The target is a DUF6030 family protein from Gammaproteobacteria, or possibly one domain of it.

Target sequence: MNRNTALIFILFFSSPALAELKSTTPAQVCNLMIEAGLSTGGWKNHYDQEFGCSSPYKDIGSALPLPNNLAFYAEGNRDSVKSVKLVLNVNDRSTASSANKQLQKAAAILFQKITSEKIPQPIMNAIINGKGISQKAGISQVEVIRDNWPTGKGYEIKIVIK

The starting design is a minibinder of 89 residues: MLDLEIVPFEIDEEEFDEDEEDYEIKIIPYEGGDDIKLYVKKYPNKKTTKVIVIFNGKKYLFIFINSSSMSTNELILLALEELEKIEKQ

This is the structural model for those sequences.
């Protein structure tokens, strides 16, 4: 038996360089975050052939009138997911640090599930510091976006993986 | 800085069907009564957002004009402020 036959099993299947996402099947992607408490209502045409699924807001704390919260979204066309995102809404700055820690945990879970890799430290540092960054992670494009709301009532931190 | 306009309506039971659109839904516990329920839908082509608030058996519609770039949570906070104004009348 020739050694080259054994080398065929070297796993260089890396023919499947995953595209932007490990899976683009809407049903699979919409269900990725169930164990994190971010289940969705399923893949739907939200408006004018823009399809997506979204979780309800998961409250963090009990601030009034609106607590900080976390949500998961996927977007794309009818047949394929093109991006996913996590959004932390900071409605109460006094508890922003604890809310940010929840975003960090959710981001680590999402990143592992969608790319099969650990979240890169520069991305995690941007999340921790509430600062923007955009970089590739493998073939995926990852962004962290800080969005200060124009009314000054609060802000979002968004993590987008494409 | 914002060119935002908020147009309030009180609406009847027949004017709202929660299954008609794919609303984002937020339920807020309220100490003085039933929970406050909000239903949010953005219409990017019209640059508008609809926020429906159910409070104390009444249904309010707030149409946010020139709102396409605004966060849903920001719009919820604005809708709650408008509701407070209406309820203080």
């Amino acid at each position: 038996m020739n050694r080259n036959t054994a080398l065929i099993f070297i796993l260089f299947f890396s023919s499947p360089a995953l595209a932007e996402l490990k899976s683009t099947t809407p049903a699979q992607v919409c269900n990725l975050m169930i164990e994190a408490g971010l289940s969705t209502g399923g893949w739907k045409n939200h408006y004018d052939q823009e399809f997506g699924c979204s979780s309800p807001y998961k409250d963090i704390g009990s601030a009034l009138p609106l607590p900080n919260n976390l949500a998961f979204y996927a977007e794309g066309n009818r047949d394929s997911v093109k991006s996913v995102k996590l959004v932390l809404n900071v409605n109460d700055r006094s508890t922003a640090s604890s809310a940010n820690k929840q975003l960090q945990k959710a981001a680590a879970i999402l990143f592992q599930k969608i790319t099969s890799e650990k979240i890169p430290q520069p991305i995690m540092n941007a999340i921790i510091n509430g600062k923007g960054i955009s970089q590739k992670a493998g073939i995926s494009q990852v962004e962290v976006i800080r969005d200060n709301w124009p009314t000054g009532k609060g802000y979002e931190i968004k993590i987008v993986i494409k | 800085m914002l060119d935002l306009e908020i147009v309030p309506f009180e609406i009847d039971e027949e004017e709202f069907d929660e299954d008609e659109e794919d609303y984002e839904i937020k339920i807020i516990p309220y100490e003085g009564g039933d929970d406050i329920k909000l239903y949010v839908k953005k219409y990017p082509n019209k640059k508008t957002t609809k926020v429906i608030v159910i409070f104390n058996g009444k249904k309010y519609l707030f149409i946010f004009i020139n709102s396409s770039s605004m966060s849903t949570n920001e719009l919820i906070l604005l809708a709650l402020e408008e509701l407070e104004k209406i309820e203080k009348q």

The site spans target strand residues, including H46, Y47, Y57's neighbor S54, Y73 and N89, and loop residues, including Y57, D59, L64 to L66, N91, W149 to T151 and K153. The binder faces it with a helix, strands and loops.

All structures and outcomes here are computed predictions, with no binding measured. Each candidate makes substitutions in the binder and is compared with the parent sequence, the best design so far.

## Candidate 1: K26M

Binder K26, on the second strand, forms a salt bridge with target D59 and packs against L66. Predicted binding strength for K26M is higher than for the parent sequence. M26 gives up the salt bridge but touches both target Y57 and L66, suggesting that this patch prefers a flexible nonpolar chain to a charge. K26M is carried forward.

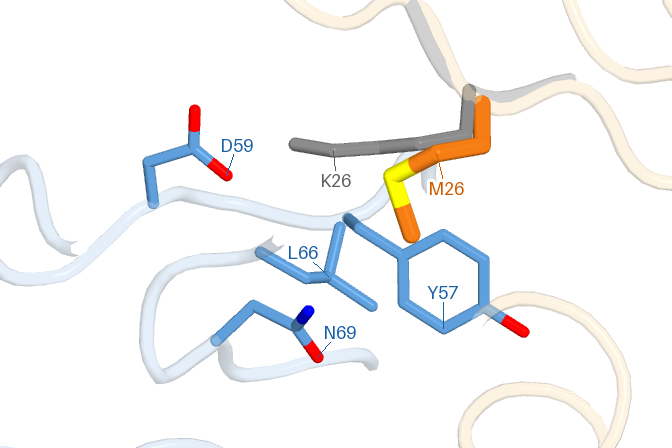
K26M near target Y57, D59 and L66, with the old side chain gray, the new one orange and target residues blue. Only one of the repeated predictions is pictured each time, with dashes for its possible hydrogen bonds; the description keeps to bonds found in a majority of the models.

## Candidate 2: M26F

Binder M26 lies against target Y57 and L66. With M26F, the binder is expected to bind less avidly. The ring keeps Y57 but loses L66, so a rigid aromatic probably fits this space less well. M26 stays.

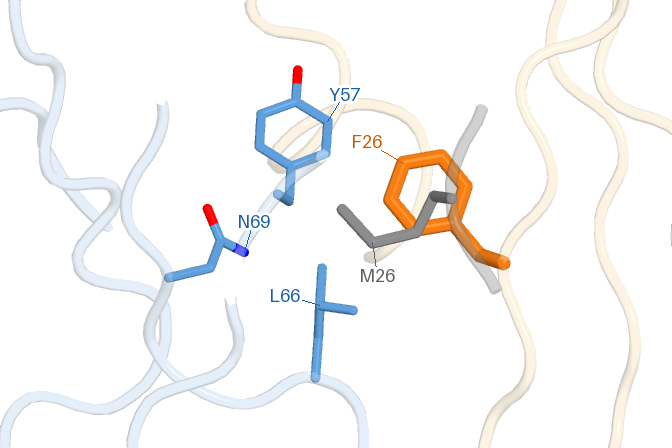
M26F beside target Y57, L66 and N69.

## Candidate 3: L78E

Binder L78, in the helix, packs against target T151 and K153. L78E is a predicted regression from the parent sequence. E78 forms a salt bridge with K153, but leucine's packing disappears, and binder E24 loses a hydrogen bond to target Y73. An exposed ion pair may be poor compensation for nonpolar contact. L78 stays.

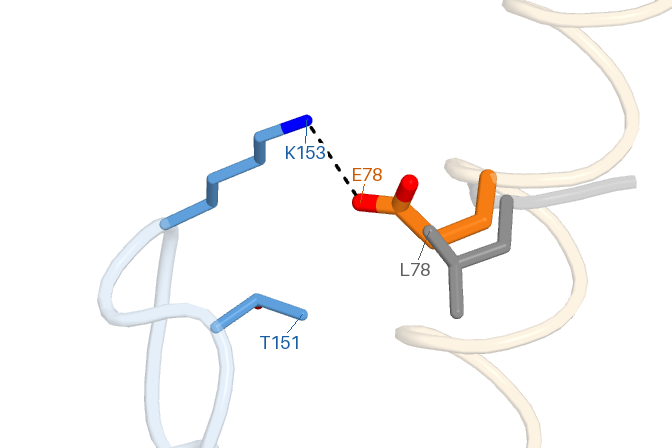
L78E beside target T151 and K153.

## Candidate 4: I25A, E74K, E81L

Binder I25 only grazes target Y57. E74 packs against target W149, P150 and T151 and hydrogen-bonds to T151, while E81 pairs with K153. Against the parent sequence, this variant is predicted to bind far more weakly. The model cannot place it reliably. Replacing both acids near a target lysine may be costly, but the effects cannot be separated. None is kept.

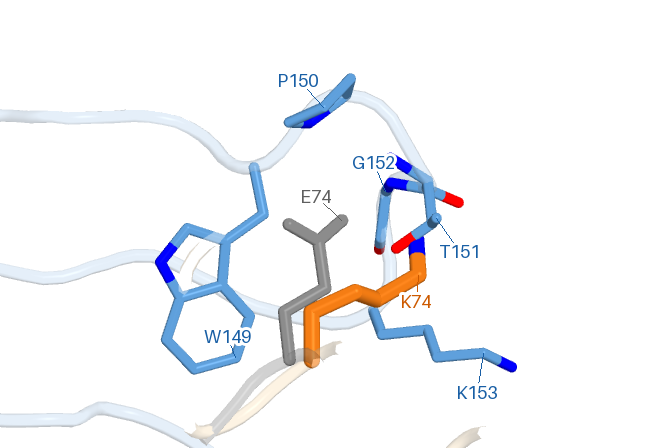
E74K, laid onto the parent's pose, near target W149, P150, T151 and K153.

## Candidate 5: P44V, L78V, L80Y

Binder P44 rests on target Y47, L78 packs against T151 and K153, and L80 brushes P65. Modelled binding strength is lower than for the parent sequence. Y80 packs against P65, but V44 has no lasting contact and V78 reaches only K153. The lost packing may outweigh the gain, and the set is dropped.

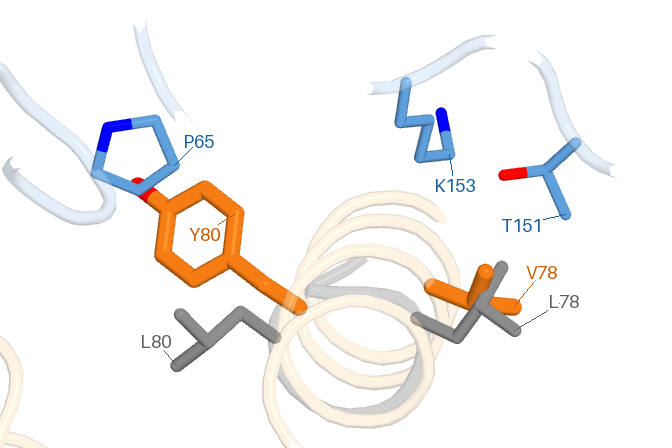
L78V and L80Y near target P65, T151 and K153.

## Candidate 6: L77N

Binder L77 packs against target L66 and K153. With L77N, the model suggests less avid binding. N77 hydrogen-bonds to target N91 but loses both packing contacts, and binder N73 no longer packs against L66 or N91. A short polar amide seems ill suited to this nonpolar surface. L77 stays.

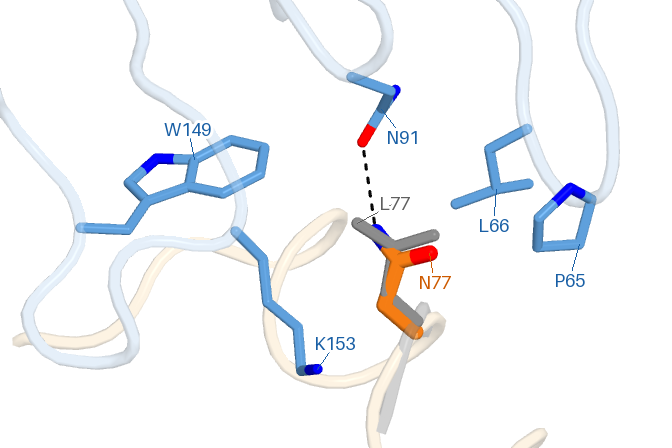
L77N among target L66, N91, W149 and K153.

## Candidate 7: I28Y, L77V, L78F

Binder I28 touches target L66, L77 touches L66 and K153, and L78 touches T151 and K153. The prediction is a large regression from the parent sequence. Y28 keeps L66, V77 packs against P65 and L66, and F78 keeps T151, but neither helix position reaches K153. Binder D22 also loses its bonds to target K44 and H46. The new shapes may shift the whole binder, and none is kept.

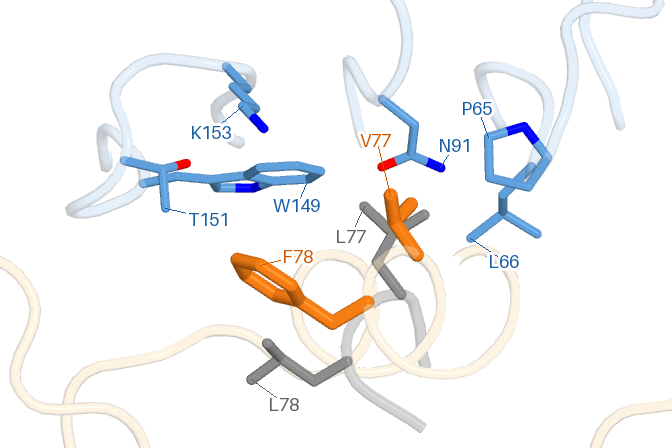
L77V and L78F near target P65, L66, T151 and K153.

## Candidate 8: M26L, E74R, I76P

Binder M26 packs against target Y57 and L66, E74 engages W149 to T151, and I76 touches L66. This variant is computed to bind much more weakly than the parent sequence. No dependable complex emerges. Proline can disrupt a helix and arginine reverses the charge at 74, though neither is tested alone. The parent sequence stands.

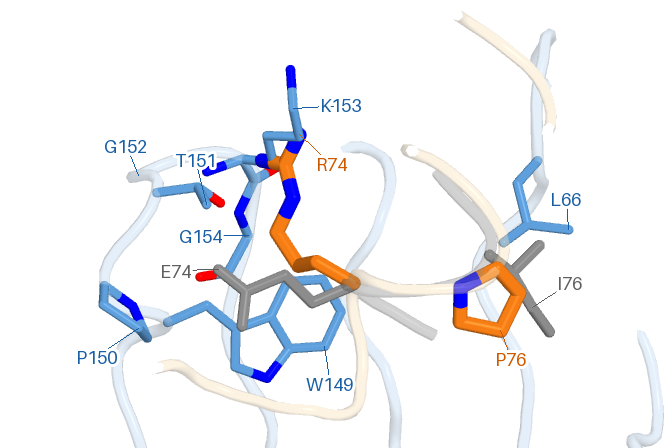
E74R and I76P, laid onto the parent's pose, near target L66, W149 and T151.

## Candidate 9: M26F, N73H, E81L

Binder M26 touches target Y57 and L66, and E81 pairs with K153. N73 hydrogen-bonds to target N69 and N91 and packs against L66, N89, N91 and W149. Predicted binding strength is far below that of the parent sequence, and the binder's placement is uncertain. M26F is already unfavorable alone; a bulkier residue at 73 and removal of the acid at 81 may add to the cost. All are dropped.

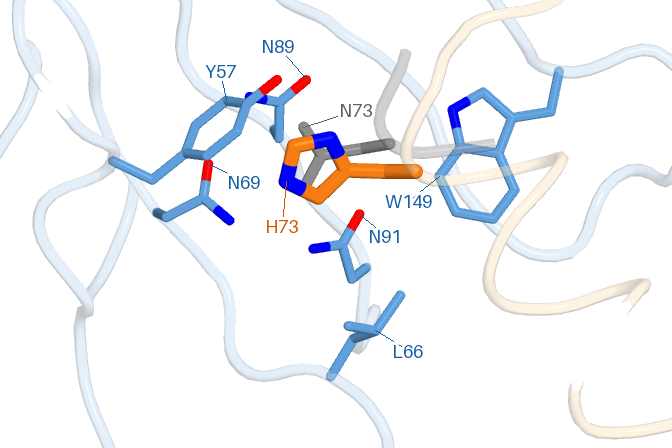
N73H among target N69, N89, N91 and W149.

## Candidate 10: L2D, S71A, N73E

Binder L2 touches target P150, S71 packs against W149 and hydrogen-bonds to E156, and N73 bonds to N69 and N91. With these substitutions, the binder is expected to bind far less avidly. The model finds no convincing arrangement. Alanine lacks serine's hydroxyl and glutamate lacks asparagine's hydrogen-bond donor, so polar pairing may suffer, although no single cause is established. None is kept.

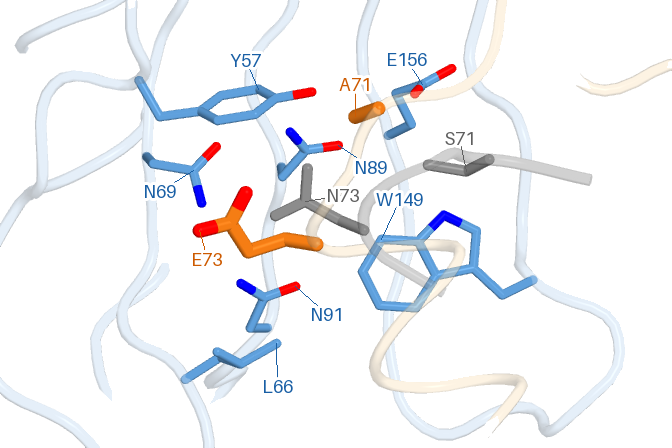
N73E and S71A near target N69, N91, W149 and E156.

## Candidate 11: P29T, I76M, E81D

Binder P29 has no stable target contact, I76 packs against target L66, and E81 pairs with K153. The set is a predicted improvement on the parent sequence. M76 reaches Y57 as well as L66, D81 keeps the salt bridge, and T29 still has no steady partner. Binder E24 gains packing against target Y57 and Y73, while D22 loses its salt bridge to K44. Fuller coverage of Y57 may explain the gain, but no substitution can be credited alone. All three are carried forward.

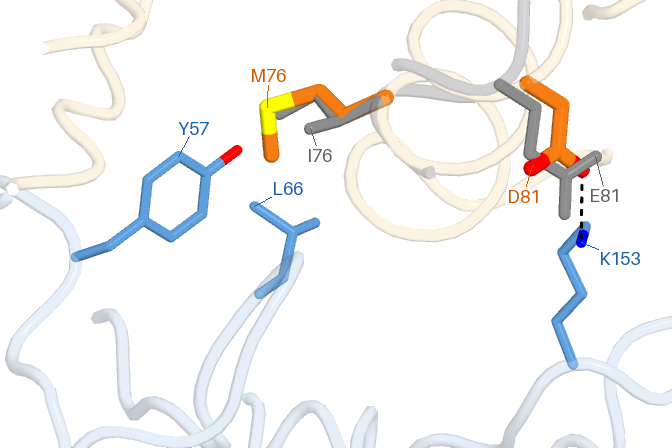
I76M and E81D near target Y57, L66 and K153.

## Candidate 12: M26F, Y30L, E31K

Binder M26 packs against target Y57 and L66, Y30 rests on L64, and E31 has no regular partner. Compared with the new parent sequence, the variant is predicted to bind far more weakly. F26 again loses L66, L30 scarcely reaches L64, and K31 finds no partner. Binder D22 also leaves target H46. Thinner packing along the L64 to L66 loop plausibly contributes. The set is dropped.

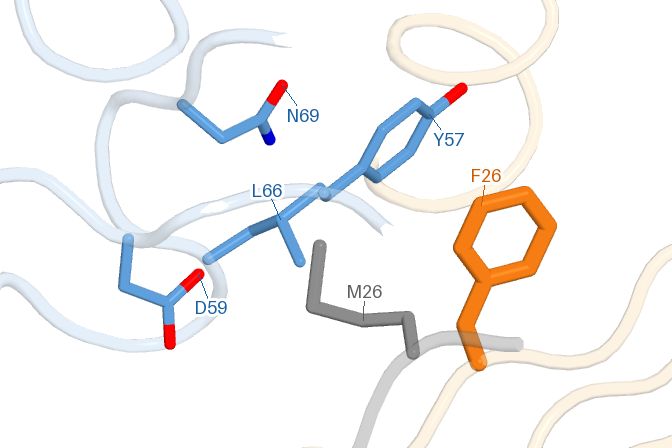
M26F near target Y57, D59 and L66.

## Candidate 13: D22N, E24D, L78V

Binder D22 hydrogen-bonds to and packs against target H46, E24 does both with Y57 and Y73, and L78 touches T151 and K153. Computed binding strength is lower than for the parent sequence. N22 loses its contact, D24 only skims Y57, and V78 keeps just K153. These changes are chemically conservative, but reach at 24 and 78 and charge at 22 may matter. None is kept.

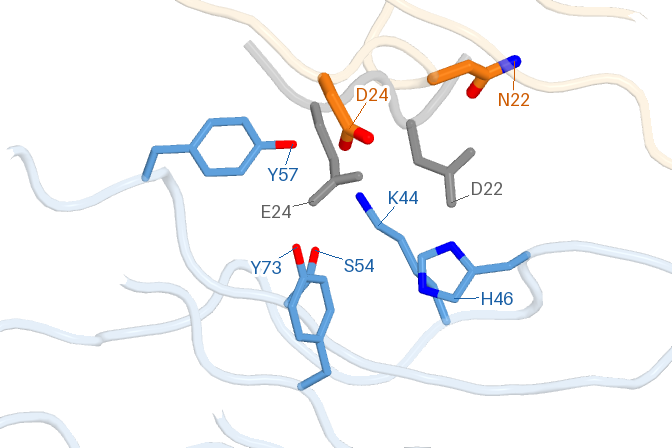
E24D and D22N near target H46, Y57 and Y73.

## Candidate 14: N73D, E74T, D81E

Binder N73 hydrogen-bonds to target N69, N89 and N91, E74 engages W149 to T151, and D81 pairs with K153. With this set, modelled binding is far less avid, and no trustworthy pose results. Glutamate at 81 is tolerated in earlier parents, so suspicion falls on the lost donor at 73 and the shorter, uncharged residue at 74. The parent sequence stands.

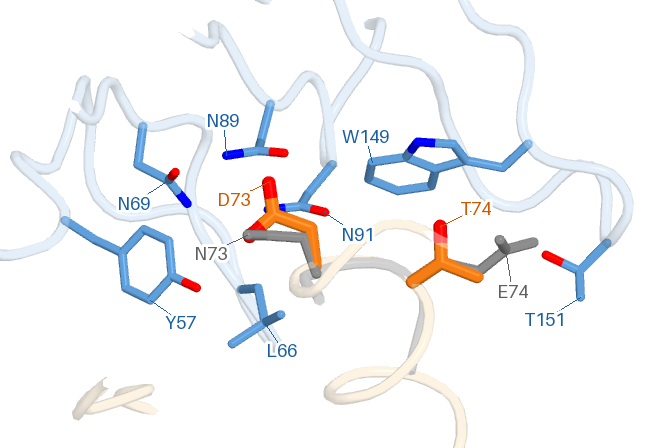
N73D and E74T, laid onto the parent's pose, near target N69, N89, N91 and T151.

## Candidate 15: K88N

Binder K88, near the helix's end, makes no sustained target contact. K88N brings essentially no predicted change from the parent sequence. N88 likewise has no partner, as fits a position outside the interface. It is not kept.

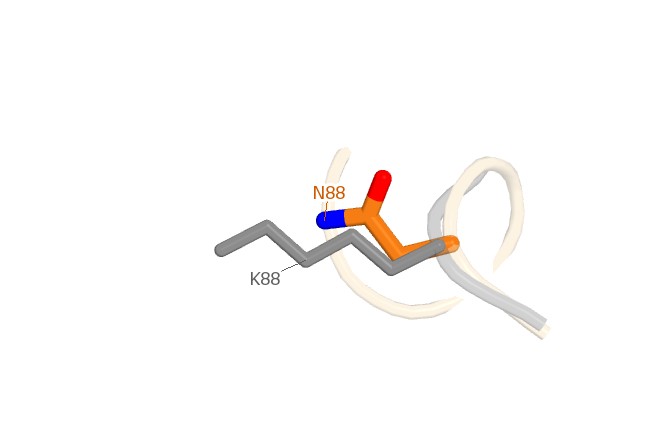
K88N, with no target residue close enough to be drawn.

## What the target favors

The best design is candidate 11, carrying K26M, P29T, I76M and E81D. It is predicted to bind far better than the start, with a confidently modelled interface.

Final sequence: MLDLEIVPFEIDEEEFDEDEEDYEIMIITYEGGDDIKLYVKKYPNKKTTKVIVIFNGKKYLFIFINSSSMSTNELMLLALDELEKIEKQ

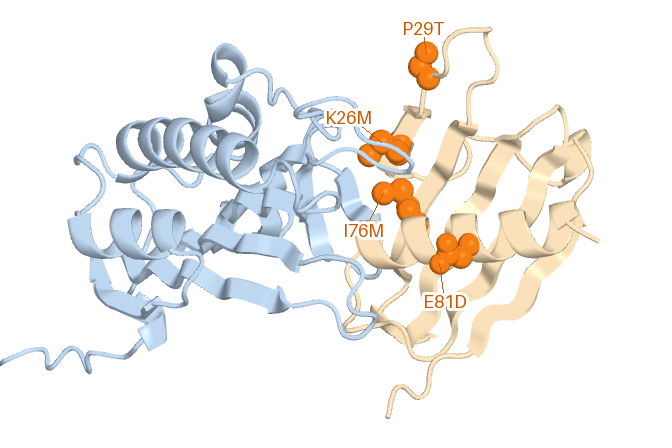
The final complex, with the target pale blue, the binder pale orange and side chains that differ from the start as orange spheres.

The predictions favor flexible nonpolar coverage of target Y57 and L66, supplied by binder M26 and M76, with I28 and Y30 along the L64 to L66 loop. They favor leucine at binder 77 and 78, packed against target L66, T151 and K153. Single substitutions argue against lysine or phenylalanine at 26, asparagine at 77 and glutamate at 78.

Among polar positions, the predictions favor keeping binder N73 among target N69, N89 and N91, and E74 against W149 to T151. Every candidate altering either loses a reliable pose, though always alongside other changes. Grouped substitutions also tentatively support D22 at target H46, E24 at Y57 and Y73, S71 at E156, and an acid at 81 for K153. On this evidence, avoid proline within the helix, positive charge at 74, and trading nonpolar packing for an isolated polar bond.